The target is HapK, a REDY-like protein from Sphingomonadaceae. The site in question is a helical stretch of its surface, together with the loop and strand that follow, and the binder is a 119-residue nanobody.

Target sequence: MRYILHVTSRAVAGREAEYDRWYDEVHSVEMCRLPGILSCTRYRELDMTGTETGLFVADYEVETNDPAALLNSVFAAAPTMRLTDSIDMESPRFTFLKPTGPERI

Starting nanobody: EVQLVESGGGLVQAGGSLRLSCAASGFTFSDNFMYWYRQAPGKQRVVVASIDLGSKTYYSNSVKGRFTISRDNAKNTVYLQMNSLKPEDTAVYYCARLAPTSDGVIFHWGQGTQVTVSS

A model of the two together, with the target as the first chain:
């Protein structure tokens, strides 16, 4: 079944550019090599004035019969990845989004 | 109060063994995947081992065959048996779980326990 794995996170204060480059150039590429992860689209959250809040967002299109097992496999694979010290390790949030129907145009 | 409390760390000679414990409280332990992470000086926290609800286990390549994760749901405790310890195993070891919140699933970390392996 197809889901979106919605991931939000923050960089260590003052290291946002380093975190953004690592995510874009290294992490998303390595994530998309994992079984069941099909693609990644990245975003920066804005407030109502159009100012970046500092929240980094990654939406992964995933194919899995067991979303919890997919998350577990991602973290089991972490030792094979190139990691960053620029992440706020208390910040990550993971949400699975289930499609409810076809895209409305 | 929701807590994860690690214990059993210490100083040990290379080739030795240690058993870490993580006591959990304030949540339904048997419904949680449990993880051991470690953080060496100047490095990022990395997963070492994990155990699912059905007691299926996973290990990083660096510890496979030497470390064993286990759980006791009656005692709300996850363990890490560490054998054939090497100096590169020196780190703070953290117990962790993926915890639901109103804003999605997050990591919930214990305070950590220091393991030092001397040559």
């Amino acid at each position: 079944m197809r889901y979106i794995l919605h991931v939000t996170s923050r960089a260590v204060a003052g290291r946002e550019a380093e975190y953004d480059r690592w995510y874009d150039e290294v992490h998303s590429v390595e994530m998309c090599r994992l079984p069941g992860i099909l693609s990644c689209t990245r975003y920066r959250e804005l407030d109502m004035t159009g100012t970046e809040t500092g929240l980094f967002v990654a939406d992964y299109e995933v194919e899995t019969n067991d979303p919890a097992a997919l998350l577990n496999s991602v973290f089991a694979a972490a030792p094979t990845m190139r990691l960053t010290d620029s992440i706020d390790m208390e910040s990550p949030r993971f949400t699975f989004l289930k499609p409810t129907g076809p895209e409305r145009i | 109060e929701v807590q994860l409390v690690e214990s059993g760390g210490g100083l040990v000679q290379a080739g030795g063994s240690l058993r870490l414990s993580c006591a959990a409280s304030g949540f339904t332990f048997s419904d949680n995947f449990m993880y051991w992470y470690r953080q060496a000086p100047g490095k990022q926290r990395v997963v070492v081992a994990s155990i699912d609800l059905g007691s299926k286990t996973y290990y990083s390549n660096s510890v496979k065959g030497r470390f064993t994760i286990s759980r006791d749901n009656a005692k709300n405790t996850v363990y890490l048996q560490m054998n054939s310890l090497k100096p590169e195993d020196t780190a703070v070891y953290y117990c962790a779980r993926l915890a639901p919140t109103s804003d999605g699933v997050i990591f919930h970390w214990g305070q950590g326990t220091q393991v030092t392996v001397s040559s």

Every structure and every effect on binding described here was computed, not measured.

In the starting design, the binder's Y35, L98 and F107 gathered around target F75, while its F33 and Y58 met target N72 and A76, respectively. Framework residues covered the target's A78, P79 and neighboring loop, and binder V105 made a backbone hydrogen bond with target F94.

Trial 1 changed Y to S at position 35 in CDR1 and F to R at position 107 in CDR3. Both old rings rested on target F75. In this variant, the predicted interaction was greatly weakened. The nanobody could no longer be placed with confidence, probably because a small polar residue and a charged one made poor partners for a phenyl ring.

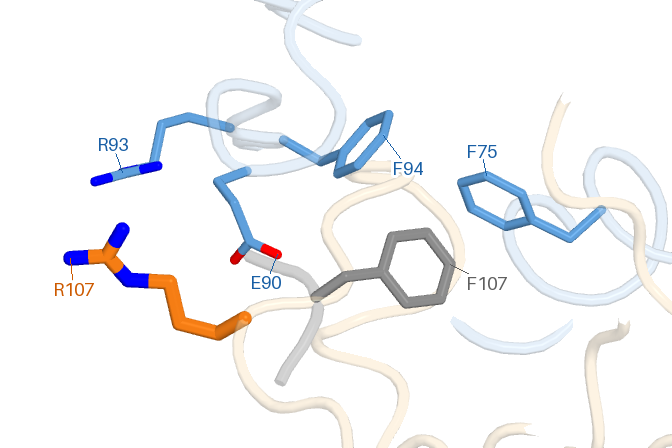
F to R at position 107, laid onto the earlier pose near target F75, E90, R93 and F94, with the old side chain gray, the new one orange and the target's residues blue. In every panel, a dashed line is a polar contact in that particular model; the discussion ignores those that don't recur across predictions.

Trial 2 made two CDR3 mutations, L to N at position 98 and P to V at position 100. The leucine touched target L71 and F75, while the proline had no steady partner. The predicted result was a large improvement, and the pair became the running best.

Binder N98 hydrogen-bonded to target N72, and V100 settled against target A68 and L71. The wider interface shifted too, gaining contacts at target A76 and A77 and losing some along the loop and strand, including the backbone bond to F94. A polar partner for asparagine and a nonpolar cover for the helix may both have helped, but neither mutation was tried alone.

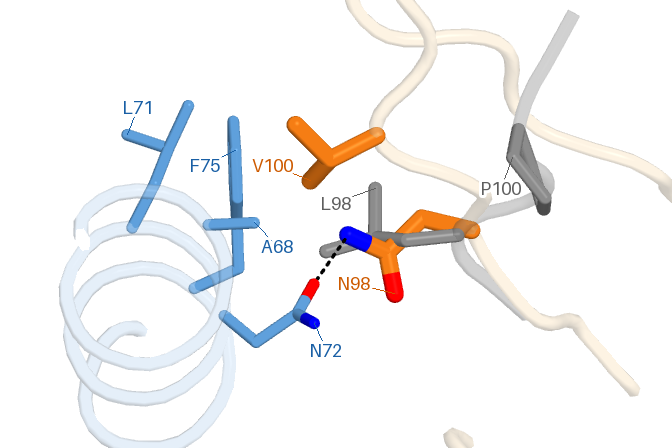
L to N at position 98 and P to V at position 100 near target A68, L71, N72 and F75, with the old binder laid onto the new pose.

Trial 3 changed V to P at position 105, a CDR3 residue that now lay against target F75. When this was introduced into the running best, modelled binding declined sharply, and no reliable pose emerged. Proline restricts the backbone and lacks an amide hydrogen, so it may have distorted the loop.

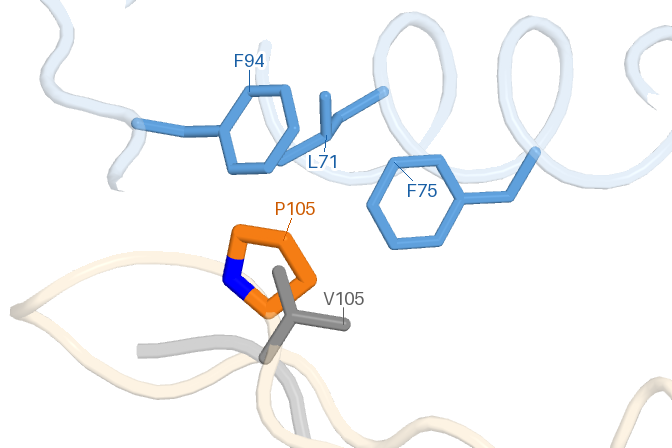
V to P at position 105, with target L71, F75 and F94.

Trial 4 combined S to G at position 50 in CDR2 with F to E at position 107. The serine sat against target A76 and hydrogen-bonded to its backbone, and the phenylalanine touched target F75. By the model's reckoning, this was a far weaker binder than the running best. Its placement was uncertain. Losing the hydroxyl or bringing a charge up to a nonpolar ring could each have been costly.

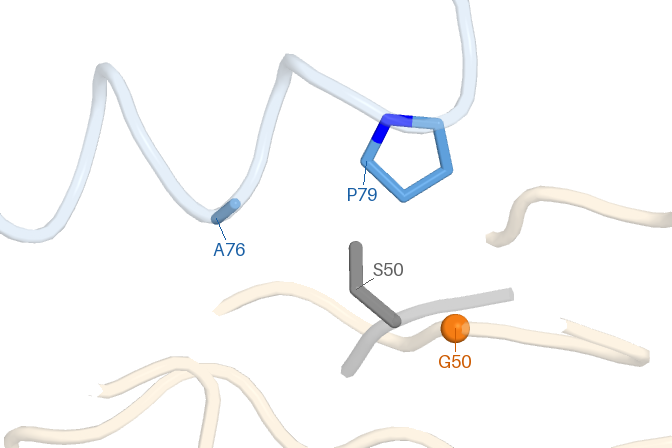
S to G at position 50, with target A76 and P79.

Trial 5 paired Y to G at position 35 with F to W at position 107. Both old residues touched target F75, and the tyrosine also reached A76. With these mutations, predicted binding went down. Tryptophan kept the contact with target F75 and binder N98 gained one, but glycine held on to nothing. A larger ring at 107 apparently could not replace the missing tyrosine.

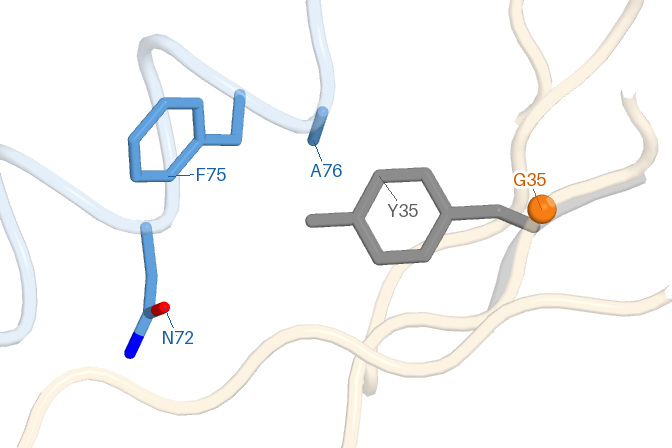
Y to G at position 35, with target N72, F75 and A76.

Trial 6 changed Y to M at position 58 in CDR2, where the ring spread across target A76, A77, P79 and T80. The modelled interaction was strengthened, and this variant became the running best. Methionine touched only target A77 and T80, so broader contact was not the explanation. A slimmer, flexible chain may simply have fitted the helix more comfortably.

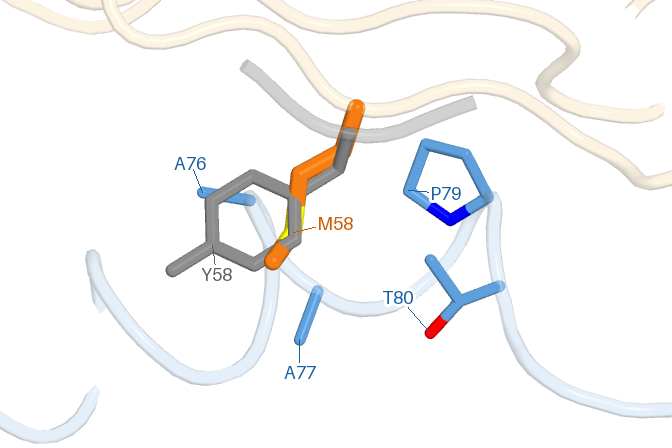
Y to M at position 58, with target A76, A77, P79 and T80.

Trial 7 changed S to I at position 50 and Y to E at position 59, both in CDR2. The serine bonded to the backbone of target A76 and touched P79, while the tyrosine only grazed target P79 and T80. The prediction was a severe impairment, with no dependable pose. Isoleucine adds bulk and cannot make serine's hydrogen bond, though the new charge may also have contributed.

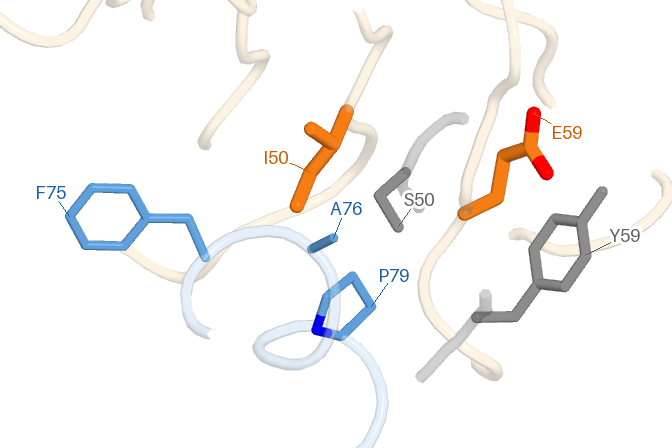
S to I at position 50 and Y to E at position 59, with target F75, A76 and P79.

Trial 8 combined F to I at position 33 in CDR1 with S to F at position 50. The old phenylalanine lay on target N72 and A76, and the serine on target A76 and P79. With both introduced, computed binding declined steeply. The model found no convincing arrangement, plausibly because a ring could not fit where serine had tucked against the helix. The isoleucine's own effect remained unknown.

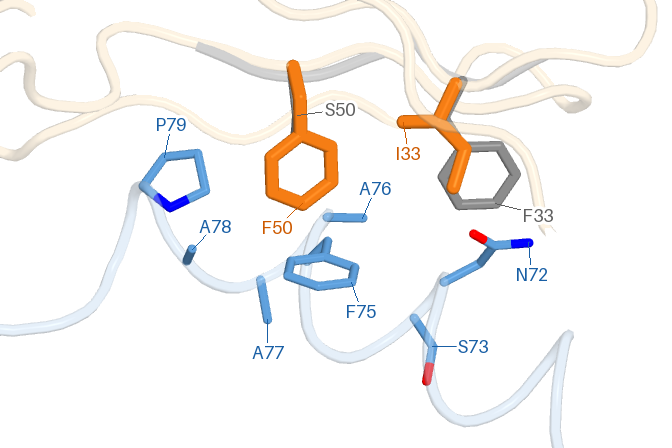
S to F at position 50 and F to I at position 33, laid onto the earlier pose near target N72, F75, A76 and P79.

Trial 9 made a single mutation, F to Q at position 33, replacing the ring over target N72 and A76. The model rated this a much weaker binder and could not settle on a pose. Glutamine's polar amide was probably a poor cover for the methyl group of target A76.

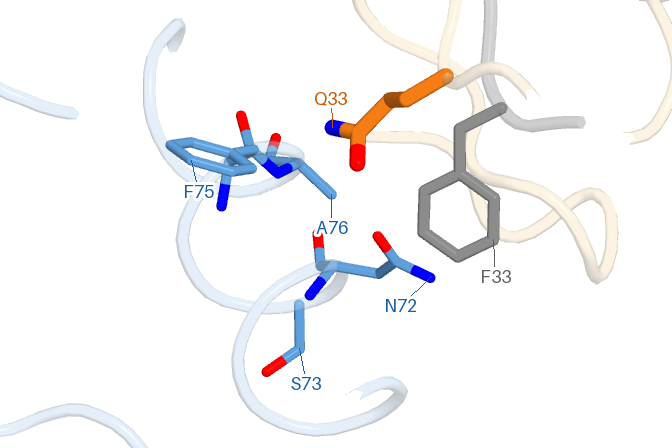
F to Q at position 33, with target N72, S73, F75 and A76.

Trial 10 changed F to W at position 33, at the same contact with target N72 and A76. Expected binding went down a long way. Tryptophan kept both partners and added target S73, but binder Y35 lost touch with target A76. The bigger ring may have propped its neighbor away from the helix.

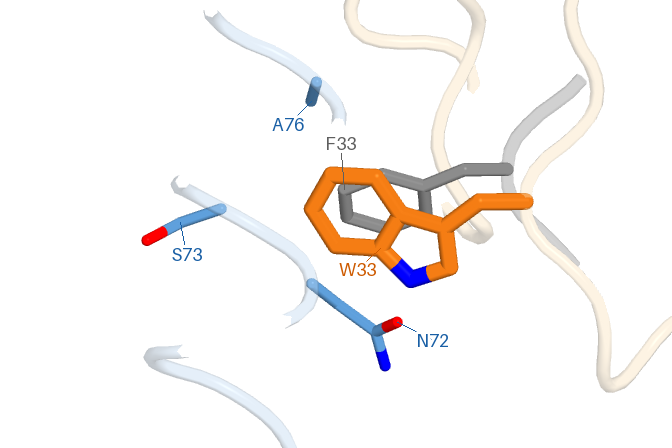
F to W at position 33, with target N72, S73 and A76.

Trial 11 tried F to R at position 33, again opposite target N72 and A76. In this variant, the predicted interaction was greatly weakened, and no trustworthy pose remained. Burying arginine's charge without an acidic partner was a likely penalty.

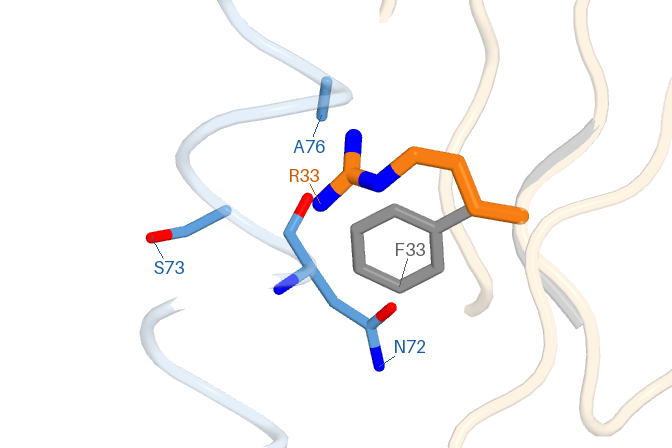
F to R at position 33, laid onto the earlier pose near target N72, S73 and A76.

Trial 12 joined F to V at position 33 with T to P at position 57 in CDR2. The phenylalanine touched target N72 and A76, whereas the threonine made no lasting contact. The computed verdict was an improvement, and both mutations entered the running best.

Valine kept the ring's partners, and proline stayed off the target. Binder Y35 traded its contact with target A76 for a hydrogen bond to the backbone of F75. Binder N98 and V100 also closed on target F75, while framework Q44 let go of target I87 and M89. A compact valine may have allowed closer seating, or proline may have steadied CDR2.

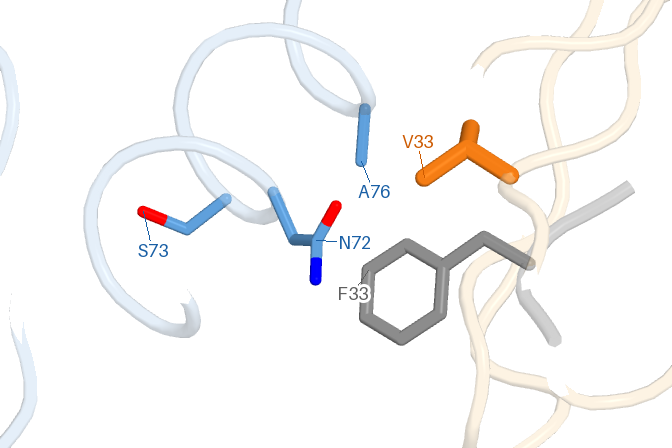
F to V at position 33, with target N72, S73 and A76.

Trial 13 changed V to I at position 100, which sat on target A68, L71 and F75. Predicted binding held about steady, and the running best kept its valine. Isoleucine retained those contacts and reached target N72, suggesting room for an extra carbon but little reward for it.

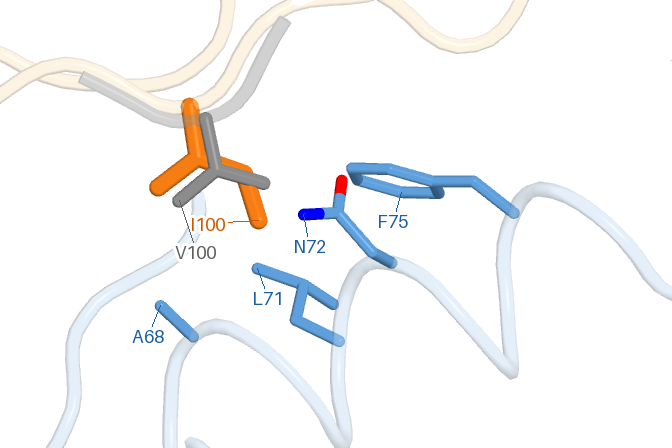
V to I at position 100, with target A68, L71, N72 and F75.

Trial 14 changed V to A at position 33, shortening the side chain against target N72 and A76. By the model's reckoning, this was a far weaker binder. Alanine made no steady contact, and although binder F107 regained target F75, binder Y35 lost its hydrogen bond there and V100 its contact. Position 33 seemed to need enough bulk to reach the helix.

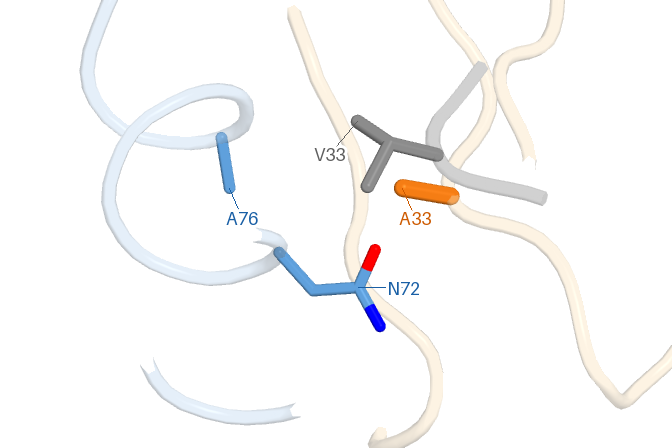
V to A at position 33, with target N72 and A76.

Trial 15 combined S to I at position 50 with V to L at position 100. The serine met target A76 and P79, and the valine met target A68, L71 and F75. Modelled binding fell sharply, leaving no clear pose. Suspicion fell on position 50, since every variant that replaced its serine had fared badly, although always alongside another mutation.

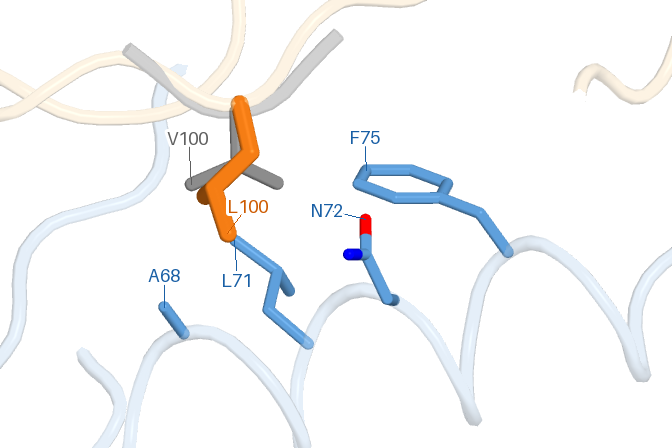
V to L at position 100, with target A68, L71, N72 and F75.

Trial 16 changed D to V at position 52, a CDR2 residue that only brushed target A76. The predicted interaction was greatly weakened. Valine brushed the same residue just as lightly, so the contacts did not explain the result.

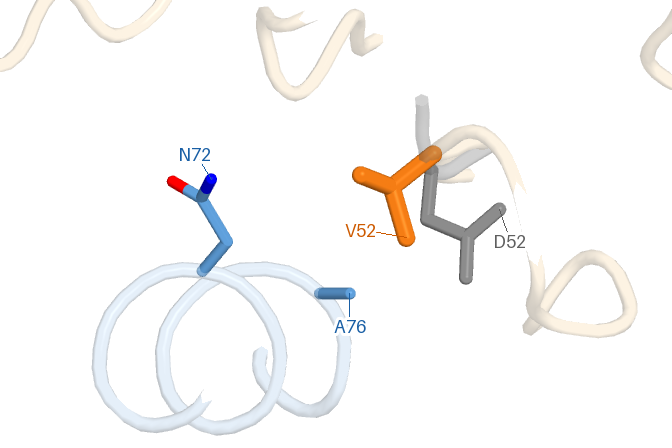
D to V at position 52, with target N72 and A76.

Trial 17 changed V to Y at position 100 and V to L at position 105. The first valine covered target A68, L71 and F75, and the second bridged target F75 and F94. The forecast was a large impairment. Tyrosine lay on target F94 instead of the helix, while leucine kept its partners and added a backbone hydrogen bond with target P92. Leaving the helical patch probably cost more than the new contacts returned.

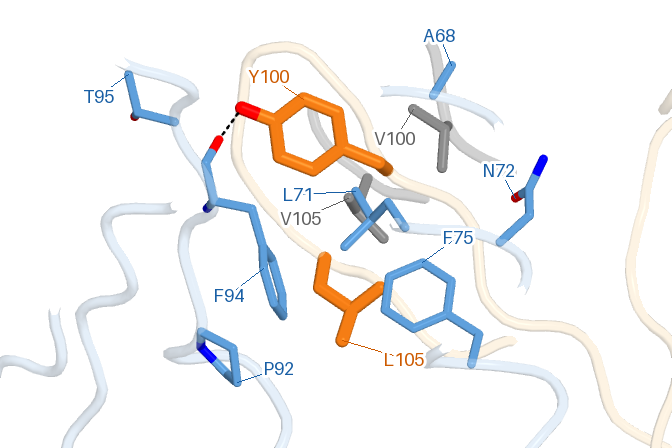
V to L at position 105 and V to Y at position 100, with target A68, L71, F75, P92 and F94.

Trial 18 made two CDR2 mutations, G to D at position 54 and M to H at position 58. Glycine had no regular partner, and methionine rested on target A77. Once they were introduced, computed binding declined steeply. Aspartate stayed clear of the target, while histidine bonded to the backbone of target A76 and also touched A77, P79 and T80. These contacts gave no obvious explanation, though burying a polar ring or losing a flexible glycine might have been responsible.

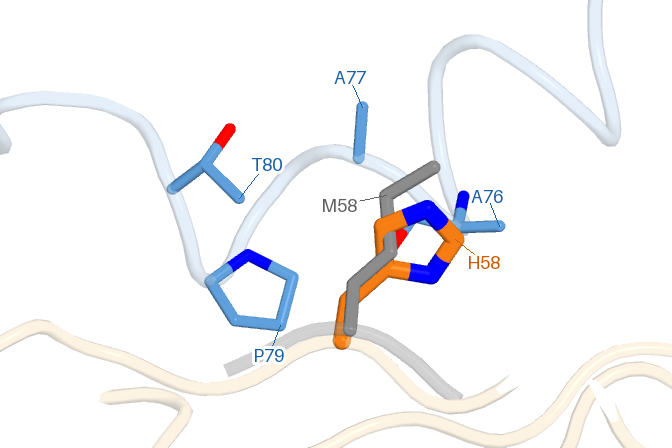
M to H at position 58, with target A76, A77, P79 and T80.

Trial 19 paired S to M at position 50 with V to L at position 105. The serine was nestled against target A76 and P79, and the valine against target F75 and F94. The model judged this a far weaker binder and could not place it reliably. Methionine probably crowded the helix while giving up the hydrogen bond, but a cost from leucine could not be excluded.

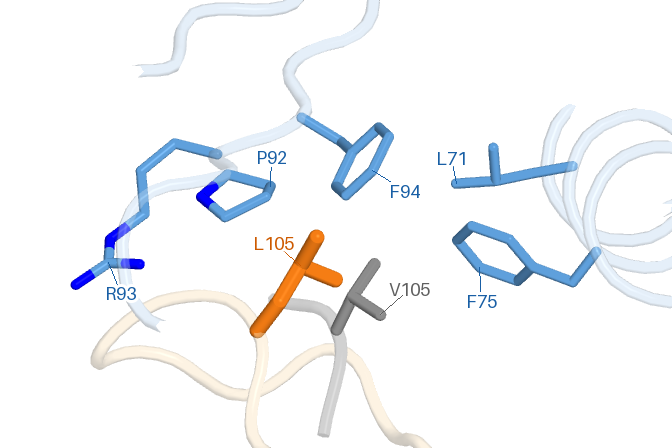
V to L at position 105, laid onto the earlier pose near target L71, F75, P92 and F94.

The best design overall came from trial 12 and differed from the start by V33, P57, M58, N98 and V100. It had a confidently modelled interface and was predicted to bind far better than the starting nanobody.

Final sequence: EVQLVESGGGLVQAGGSLRLSCAASGFTFSDNVMYWYRQAPGKQRVVVASIDLGSKPMYSNSVKGRFTISRDNAKNTVYLQMNSLKPEDTAVYYCARNAVTSDGVIFHWGQGTQVTVSS

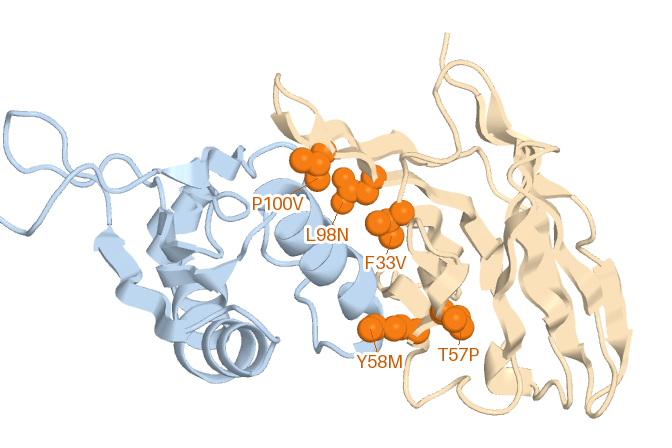
The whole final complex, with the target pale blue, the binder pale orange and the side chains that differ from the start as orange spheres.

The predictions favor a binder that fits closely around the target's F75 and A76. That means a tyrosine at binder position 35, covering target F75 and bonding to its backbone, and a small serine at 50, bonding to the backbone of target A76. Around them, the preferred side chains are modest and nonpolar: valine at 33, methionine at 58, valine or isoleucine at 100, and valine at 105. Asparagine at 98, favored together with valine at 100, also borders target F75, while framework Q44, V47 and W109 extend the interface to target A78, P79, D85 and M89.

The predictions argue against polar, very large or very small residues at binder position 33, proline at 105 and valine in place of D52. On the evidence of paired mutations only, they also discourage replacing binder Y35 or S50, putting tyrosine at 100 or placing a charge at 107. On this target, touching more residues was a poor guide to predicted binding, and the size and polarity of each side chain appeared to matter more.